# Side-chain changes in an antibody against a Streptomyces Greek key protein

The starting design is an antibody Fv that sits across strands and loops of a Streptomyces beta/gamma crystallin 'Greek key' domain-containing protein.

Starting design: VH: QVQLQESGPGLVKPSQTLSLTCSFSGFSLSSSPYGVGWIRQPSGKGLEWLAYISAQGNKNYNPSLKSRLTISKDTSKNQVSLKITSVTAADTAVYFCARSHGNIITYWGQGTLVTVSS VL: DIQMTQSTSSLSASVGDRVTITCRASQRIDGYLAWYQQKPGKAVKLLIYYATGLQSGVPSRFSGSGSGTDYTLTISSLQQEDFATYFCQQFYDDPLTFGQGTKLEIK

Target: MRIRRTLRTAITSTVMTGVFVLGTGVASASSFLSWEGPQNTGRAKEVFACGCNNIDPNFRAAYRFKHTGQDATMYNQDNCQGQSHFTFHGSQESRDPFGWRSVFFHC

Backbone model:
């Protein structure tokens, strides 16, 4: 299954029919890929918009963070609320469940 | 293999400060996504979460005990410490440290008994 | 604080029985619930995460169910090694809180 990356929330429209072309700097954002099953099994979902992203509650059994220039801060609450728990400064992955609910990409 | 081991004084007198150390192996708190927390269990009673500290030093305390708790880490030694000030008999319990991944607690130590007695 | 209640403190059963242990939260926790097994002299073991997810290495006879405020741990065919104390725990909001425990004893 191919995972399609939704580009950063900064949107540049180039066509009146609603087609969006995001800037190349936005397309290089780091990403957080997470799986519905442990040991990186089953379907996966990816988030990579600059700023806060909520992680789908059904996709918290494993993850892969890919660092392509932006750090990511993890939160135990939705909407990046509360005190931050951990900041990724490089690529990492885990085959085990995690409790984070949201991720903030520092663009 | 992830392992955690608690150490503490065994016996503490009332009004003193209780100091606990968690030594762990199989993971690091340097650039890792983990935290280490403390949970206690009074004899014949339920578990009470106390505090945790993340690899980056972010701390979270049980609000009912926050004024008496201090959690800290020594990343180079793979250790996390908890201090509880002004102890009373109510602080007598088995104390566990545990590794968290976010809010999910996955690995526990075997616990250490601390008795507060005159 | 979210209170977790296990209404049964002790349960007697025989090897081979189907056993259910219940846990109730004082407010909705929407599946942010874990189950743990505790045996004397041994480290506490995570069994179930996110109410239904089976932790790696845990036998398939263990399962979790429930939603909202009401949750159940089921052991489909009790084995000798399953006699232990079982705790539920919510991780929806801080502070993290546990049920009082249910001790499963030999009948």
């Amino acid at each position: 299954m191919r995972i399609r990356r939704t580009l950063r929330t900064a949107i540049t429209s180039t066509v009146m029919t609603g087609v969006f072309v995001l800037g190349t700097g936005v397309a290089s954002a780091s990403s957080f890929l997470s799986w519905e099953g442990p040991q990186n099994t089953g379907r996966a979902k990816e988030v990579f918009a600059c700023g806060c992203n909520n992680i789908d509650p059904n996709f918290r059994a494993a993850y892969r963070f890919k660092h392509t220039g932006q750090d990511a801060t993890m939160y135990n609450q939705d909407n990046c609320q509360g005190q931050s728990h951990f900041t990724f400064h490089g690529s990492q992955e885990s085959r085990d469940p995690f409790g984070w609910r949201s991720v903030f990409f520092h663009c | 293999q992830v392992q955690l081991q608690e150490s503490g004084p065994g016996l503490v007198k009332p009004s003193q400060t209780l100091s606990l150390t968690c030594s762990f192996s199989g993971f690091s708190l340097s650039s890792s996504p983990y935290g280490v927390g403390w949970i206690r269990q009074p004899s014949g009673k339920g578990l009470e979460w106390l505090a945790y500290i993340s690899a980056q030093g972010n701390k979270n305390y049980n609000p009912s005990l926050k004024s008496r708790l201090t959690i800290s880490k020594d990343t180079s030694k793979n250790q996390v410490s908890l201090k509880i000030t002004s102890v009373t008999a109510a602080d007598t319990a088995v104390y566990f440290c545990a590794r968290s991944h976010g809010n999910i607690i996955t690995y526990w130590g075997q616990g250490t008994l601390v008795t507060v007695s005159s | 604080d979210i209170q977790m209640t296990q209404s049964t403190s002790s349960l007697s059963a025989s090897v081979g029985d189907r056993v259910t242990i219940t846990c109730r939260a004082s407010q909705r926790i929407d599946g942010y619930l874990a189950w743990y097994q505790q045996k004397p002299g041994k480290a506490v073991k995570l069994l179930i995460y996110y109410a239904t997810g089976l932790q790696s290495g845990v036998p398939s006879r263990f399962s979790g169910s429930g939603s909202g405020t009401d949750y159940t741990l089921t052991i489909s065919s009790l084995q000798q090694e399953d006699f232990a104390t079982y705790f539920c725990q919510q991780f929806y909001d801080d502070p993290l809180t546990f049920g009082q425990g249910t001790k499963l004893e030999i009948k």

Binder residues carry H: or L: for the heavy or light chain, and target residues have no prefix. Numbering is sequential along each chain.

CDR-H1 and CDR-H2 lie along target residues S84 to T87, CDR-H3 meets the loop from P97 to W100, and the light chain reaches R60, P97 and R101. All structures and binding effects here come from computation, not measurement. Each variant is made from and compared with the working design, the best so far.

## H:N103→Y/L:Y49→N

Problem: H:N103 in CDR-H3 rests against N76, and framework residue L:Y49 against P97. Can tyrosine and asparagine, respectively, be regarded as beneficial for engagement of the target?

Solution: No, the pair is predicted to be inconsequential and is not kept. H:Y103 hydrogen-bonds to Q77 and, through its backbone, to N76, while L:N49 only grazes P97. Gain and loss may cancel.

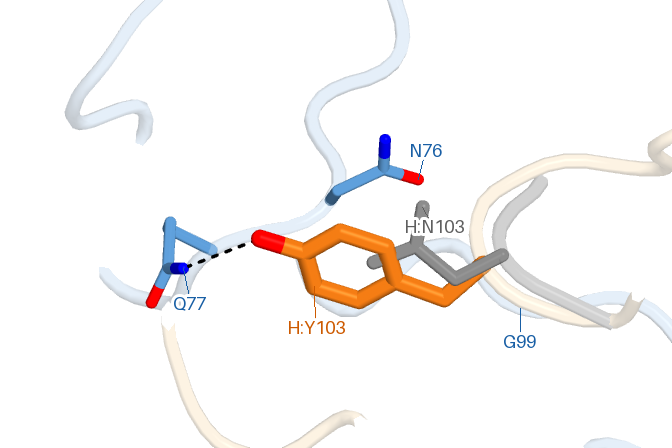
H:N103→Y beside N76, Q77 and G99, with the old side chain gray, the new one orange and target residues blue. The close-ups each come from a single predicted structure, whose polar contacts are dashed; the text follows the consensus of the predictions, so the two can differ.

## H:P33→W

Problem: H:P33 in CDR-H1 nestles against F86 and W100. In the computational model, does tryptophan here tighten or loosen the complex?

Solution: It loosens the modelled complex, so proline stays. The tryptophan cannot be placed reliably, leaving no contacts to interpret, though it may simply be too bulky.

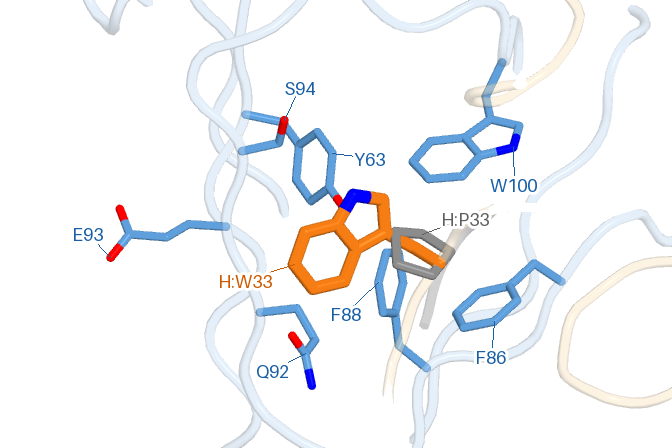
H:P33→W near Y63, F86, F88 and W100.

## H:A55→G

Problem: H:A55 in CDR-H2 makes no lasting contact with the target. What would you expect from glycine?

Solution: Expect roughly unchanged binding. Glycine makes no stable contact either, suggesting that the methyl group contributes little. Alanine stays.

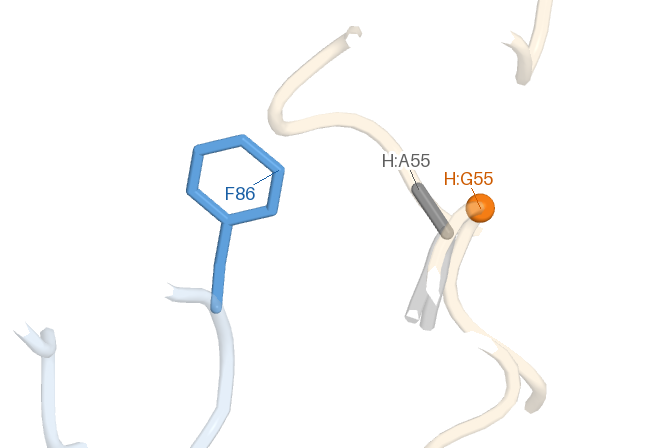
H:A55→G shown with F86.

## H:S32→T/L:Y49→V

Problem: H:S32 in CDR-H1 brushes F86 and Q92, and L:Y49 lies against P97. Do threonine and valine disrupt association with the target?

Solution: No, predicted association is essentially unaffected, and neither is kept. H:T32 remains peripheral, while L:V49 still meets P97, now joined by L:Q55. A smaller nonpolar group seems adequate against this proline.

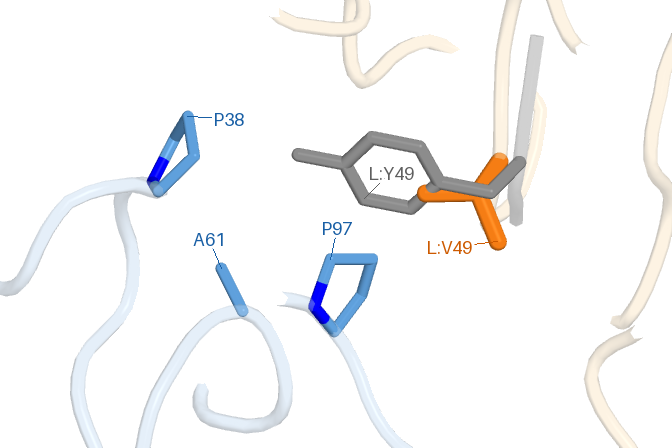
L:Y49→V with P38, A61 and P97.

## H:I104→L

Problem: H:I104 in CDR-H3 sits against P97, F98 and G99. Can its isomer leucine be regarded as beneficial?

Solution: Yes, the predicted benefit is large, and this becomes the working design. Leucine retains P97 and F98. Elsewhere, the H:N103 backbone bonds to N76, L:Y50 meets P57 and L:Q55 meets P97, although H:S31 and L:Y50 lose hydrogen bonds. Leucine branches farther from the backbone than isoleucine, which may let both chains settle better around the target loop.

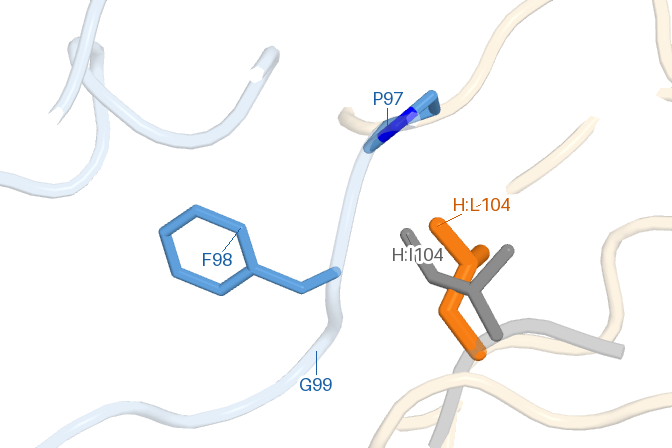
H:I104→L beside P97, F98 and G99.

## H:S32→V/H:Q56→L

Problem: H:S32 skims F86 and Q92, while H:Q56 in CDR-H2 leans on F86 and hydrogen-bonds to the T87 backbone. Do valine and leucine tighten or loosen the modelled complex?

Solution: They loosen it in the model and are dropped. H:V32 remains marginal, and H:L56 touches F86 and T87 but cannot form the hydrogen bond. That loss may outweigh contacts gained by H:S31 and H:P33, though neither change is tested alone.

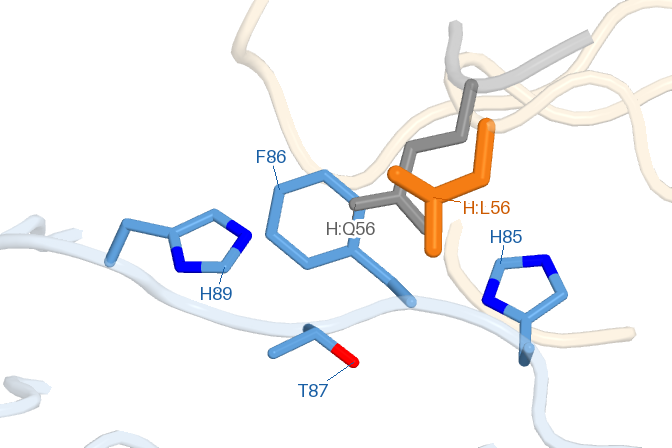
H:Q56→L with H85, F86, T87 and H89.

## H:Y52→K/L:Y32→R

Problem: H:Y52 in CDR-H2 lies against H85 and hydrogen-bonds to it, while L:Y32 in CDR-L1 rests on R60 and R101. What would you expect from lysine and arginine?

Solution: Expect weaker binding, likely, so both tyrosines stay. H:K52 loses H85 and scarcely reaches N76, and L:R32 brings a positive charge close to R101. Lost ring packing and charge repulsion could both contribute.

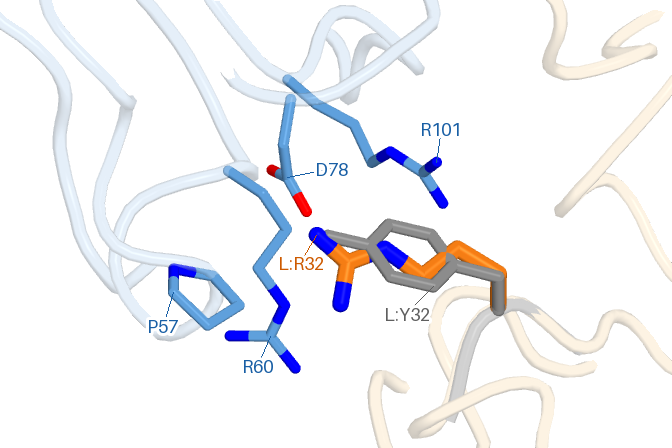
L:Y32→R with P57, R60, D78 and R101.

## H:S54→N/H:N58→K

Problem: In CDR-H2, H:S54 grazes H85, and H:N58 lightly touches Q83, S84 and H85. Do asparagine and lysine disrupt association?

Solution: No, association is predicted to improve, and both join the working design. H:N54 hydrogen-bonds to the H85 backbone, and H:K58 to the backbone and side chain of S84. H:S31 also regains its bond to Q92, and H:P33 reaches F88. The longer polar side chains apparently span the gap to this strand, though their separate shares are unknown.

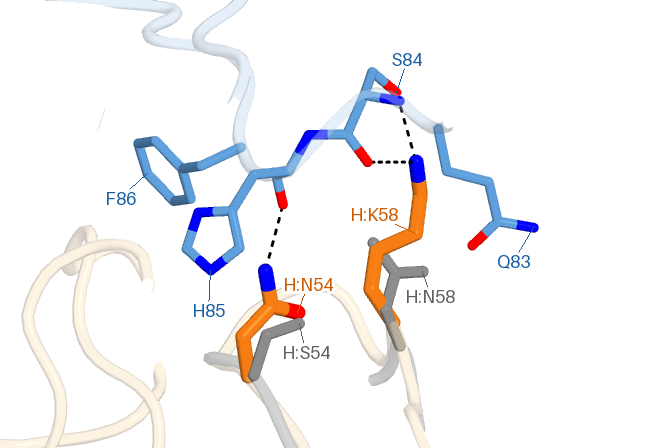
H:S54→N/H:N58→K along Q83, S84, H85 and F86.

## H:N60→I/H:R99→K

Problem: H:N60 in CDR-H2 has no persistent target contact, while H:R99 in CDR-H3 forms a salt bridge with D96. Can isoleucine and lysine be regarded as beneficial?

Solution: No, the pair is predicted to be detrimental and is discarded. H:I60 merely brushes H85, H:K99 loses the salt bridge, and H:N103 loses its backbone bond to N76. Lysine keeps the charge but may lack the reach of arginine's broad guanidinium group.

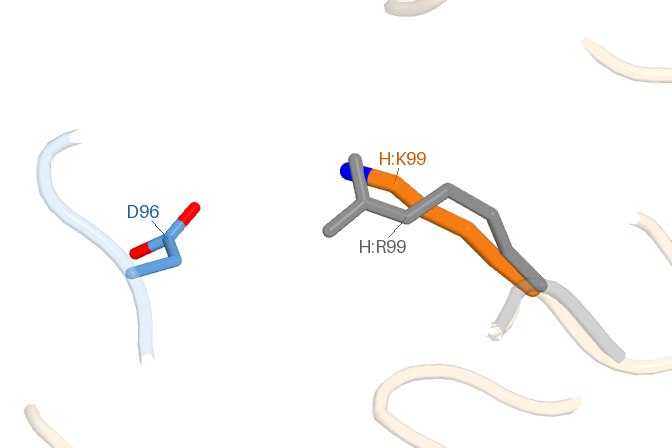
H:R99→K shown with D96.

## H:H101→F

Problem: H:H101 in CDR-H3 sits among Y63, P97, F98 and W100. Its side chain hydrogen-bonds to the P97 backbone, and its backbone to that of G99. Does phenylalanine tighten or loosen the modelled complex?

Solution: It loosens the modelled complex greatly and is not kept. Phenylalanine retains the aromatic neighbours and the G99 bond but loses the bond to P97. Despite its aromatic lining, this pocket seems to need a polar partner.

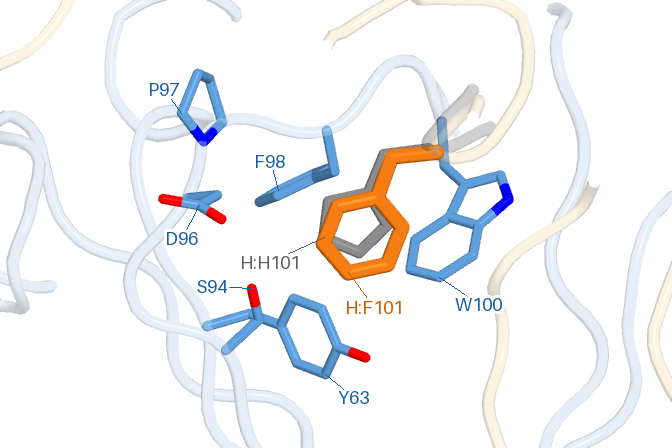
H:H101→F among Y63, P97, F98 and W100.

## H:T106→V

Problem: H:T106 in CDR-H3 makes only glancing contact with P97. What would you expect from the similarly shaped valine?

Solution: Expect much weaker binding, so threonine stays. Valine grazes P97 too, while L:F91 loses contact with G99 and H:Y107 gains a bond to D96. These contacts do not explain so large a drop; the hydroxyl might support the loop's shape.

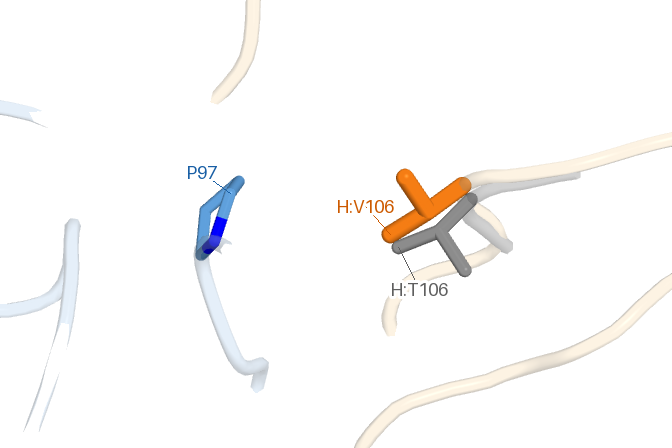
H:T106→V beside P97.

## L:Y32→F

Problem: L:Y32 lies against R60 and R101 and now hydrogen-bonds to R60. Does phenylalanine, which lacks the hydroxyl, disrupt association?

Solution: Yes, predicted association is severely disrupted, and tyrosine stays. The ring still meets both arginines, but the R60 bond disappears. L:Y50, L:Q55 and L:F91 also lose packing, although L:Y50 gains a bond to the F98 backbone. The cost may reflect this wider light-chain shift more than the missing bond alone.

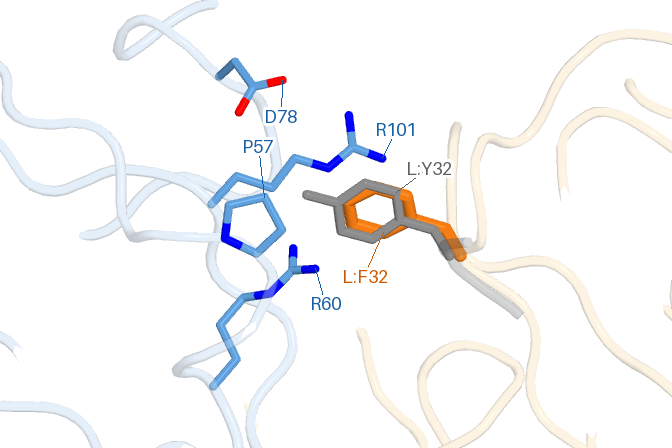
L:Y32→F with P57, R60, D78 and R101.

## H:S31→T/H:H101→Q

Problem: H:S31 in CDR-H1 bonds to Q92 through its backbone, and H:H101 occupies the aromatic pocket, bonding to P97 and G99. Can threonine and glutamine be regarded as beneficial?

Solution: Yes, they are predicted to be beneficial, and both enter the working design. H:T31 keeps the Q92 bond. H:Q101 preserves histidine's bonds and aromatic neighbours while adding bonds to S94 and the D96 backbone. H:Y107 also engages D96, and L:Y49 reaches P38. The flexible amide plausibly suits the pocket's polar groups, but the gain belongs to the pair.

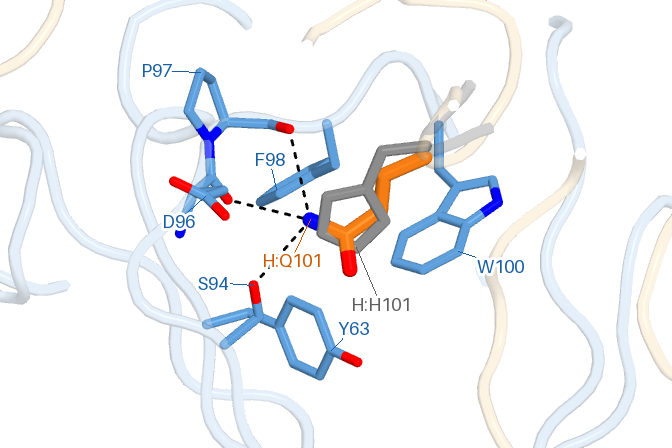
H:H101→Q among Y63, S94, D96, P97, F98 and W100.

## H:T31→L/H:P33→N

Problem: H:T31 holds Q92 through its backbone, and H:P33 rests on F86, F88 and W100. Do leucine and asparagine tighten or loosen the modelled complex?

Solution: They loosen it greatly in the model and are dropped. H:L31 keeps its bond, and H:N33 keeps the aromatic contacts while bonding to Y63 and Q92, so the contacts offer little explanation. Burying an amide among these rings may be costly, but leucine could also be responsible.

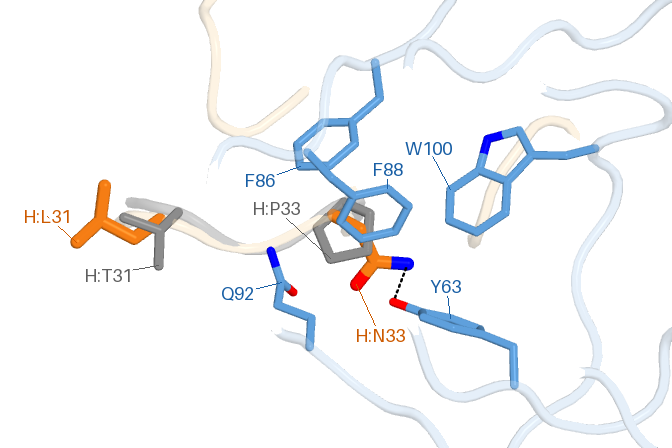
H:T31→L/H:P33→N with Y63, F86, F88, Q92 and W100.

## H:G102→Y

Problem: H:G102 in CDR-H3 lies just within reach of N76, H85, G99 and W100. What would you expect from tyrosine?

Solution: Expect far weaker binding, so glycine stays. Tyrosine presses against these residues and bonds to N76, but H:Q101 loses Y63 and W100, and H:Q56 loses its packing against T87. The ring probably wedges its neighbour out of position.

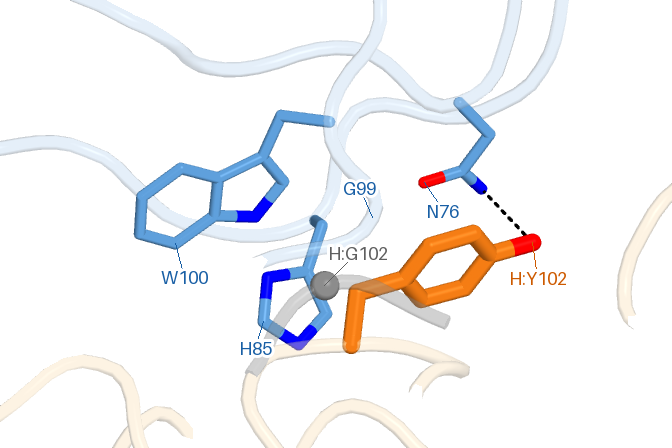
H:G102→Y with N76, H85, G99 and W100.

## H:P33→G/L:Y32→P

Problem: H:P33 contacts F86, F88 and W100, while L:Y32 contacts R101 and bonds to R60. Do glycine and proline, respectively, disrupt association?

Solution: No, predicted association is about the same, and the working design stands. H:G33 only skims the aromatic patch, and L:P32 retains just R101. New hydrogen bonds from H:Y34 to S94 and from L:Y50 to the G99 backbone may compensate.

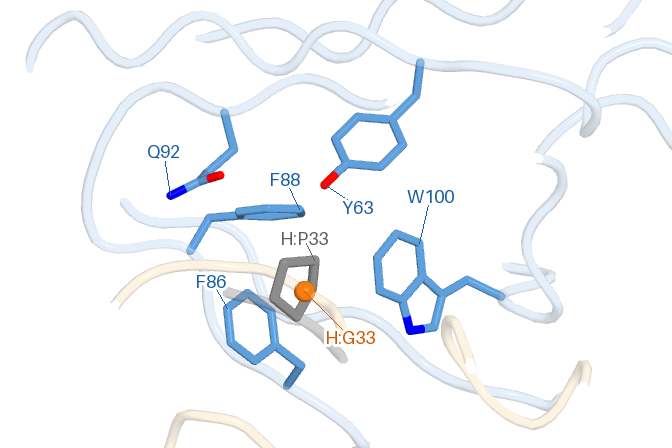
H:P33→G with Y63, F86, F88, Q92 and W100.

## H:G102→A

Problem: H:G102 lightly touches N76, H85, G99 and W100. Can adding just a methyl group be regarded as beneficial?

Solution: No, alanine is predicted to be detrimental and is not kept. It meets G99 and W100, but H:Q101 again loses Y63 and W100, and H:Y52 loses its packing against H85. Even a small side chain appears to crowd this spot.

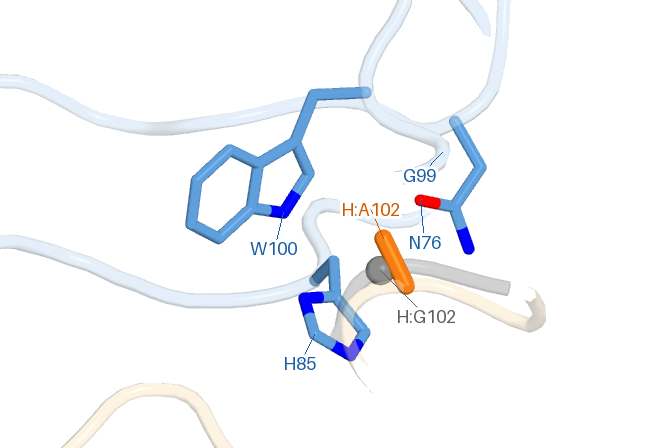
H:G102→A with N76, H85, G99 and W100.

## The resulting design

The best design overall carries H:S31→T/H:S54→N/H:N58→K/H:H101→Q/H:I104→L. It is predicted to bind far better than the start, with a confidently modelled interface.

Final design: VH: QVQLQESGPGLVKPSQTLSLTCSFSGFSLSTSPYGVGWIRQPSGKGLEWLAYINAQGKKNYNPSLKSRLTISKDTSKNQVSLKITSVTAADTAVYFCARSQGNLITYWGQGTLVTVSS VL: DIQMTQSTSSLSASVGDRVTITCRASQRIDGYLAWYQQKPGKAVKLLIYYATGLQSGVPSRFSGSGSGTDYTLTISSLQQEDFATYFCQQFYDDPLTFGQGTKLEIK

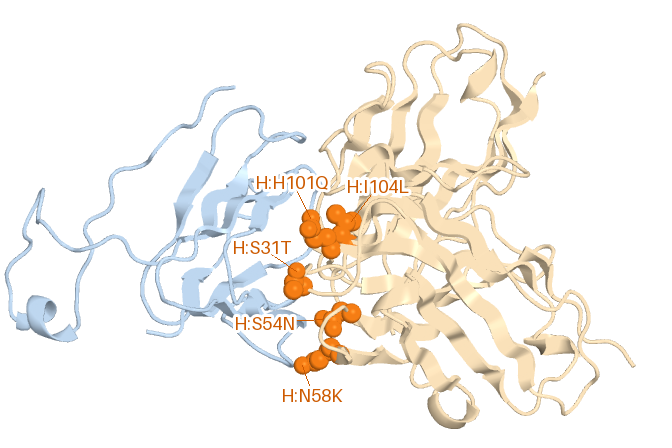
The whole final complex, with the target pale blue, the binder pale orange and side chains that differ from the start as orange spheres.

## What this target wants from a binder

The predictions favor a CDR-H3 fitted closely to the target loop from D96 to W100. Leucine at H:104, against P97 and F98, is the one improvement traced to a single change. Around it they favor a hydrogen-bonding side chain such as glutamine at H:101, glycine at H:102, threonine at H:106 and, on paired evidence, arginine at H:99 facing D96.

Along S84 to T87, paired changes point to polar side chains that reach the target's backbone, as H:N54, H:Q56 and H:K58 do, with H:Y52 against H85. A compact residue at H:33 suits the aromatic patch. Tyrosine at L:32 suits R60 and R101, although proline is tolerated there alongside H:G33. H:55 and L:49 appear more forgiving.

The predictions disfavor bulk at H:33 or H:102, nonpolar replacements such as H:F101, H:V106 and L:F32, and probably positive charge beside R101. Added contacts are of little use when they displace those of a well-seated neighbour.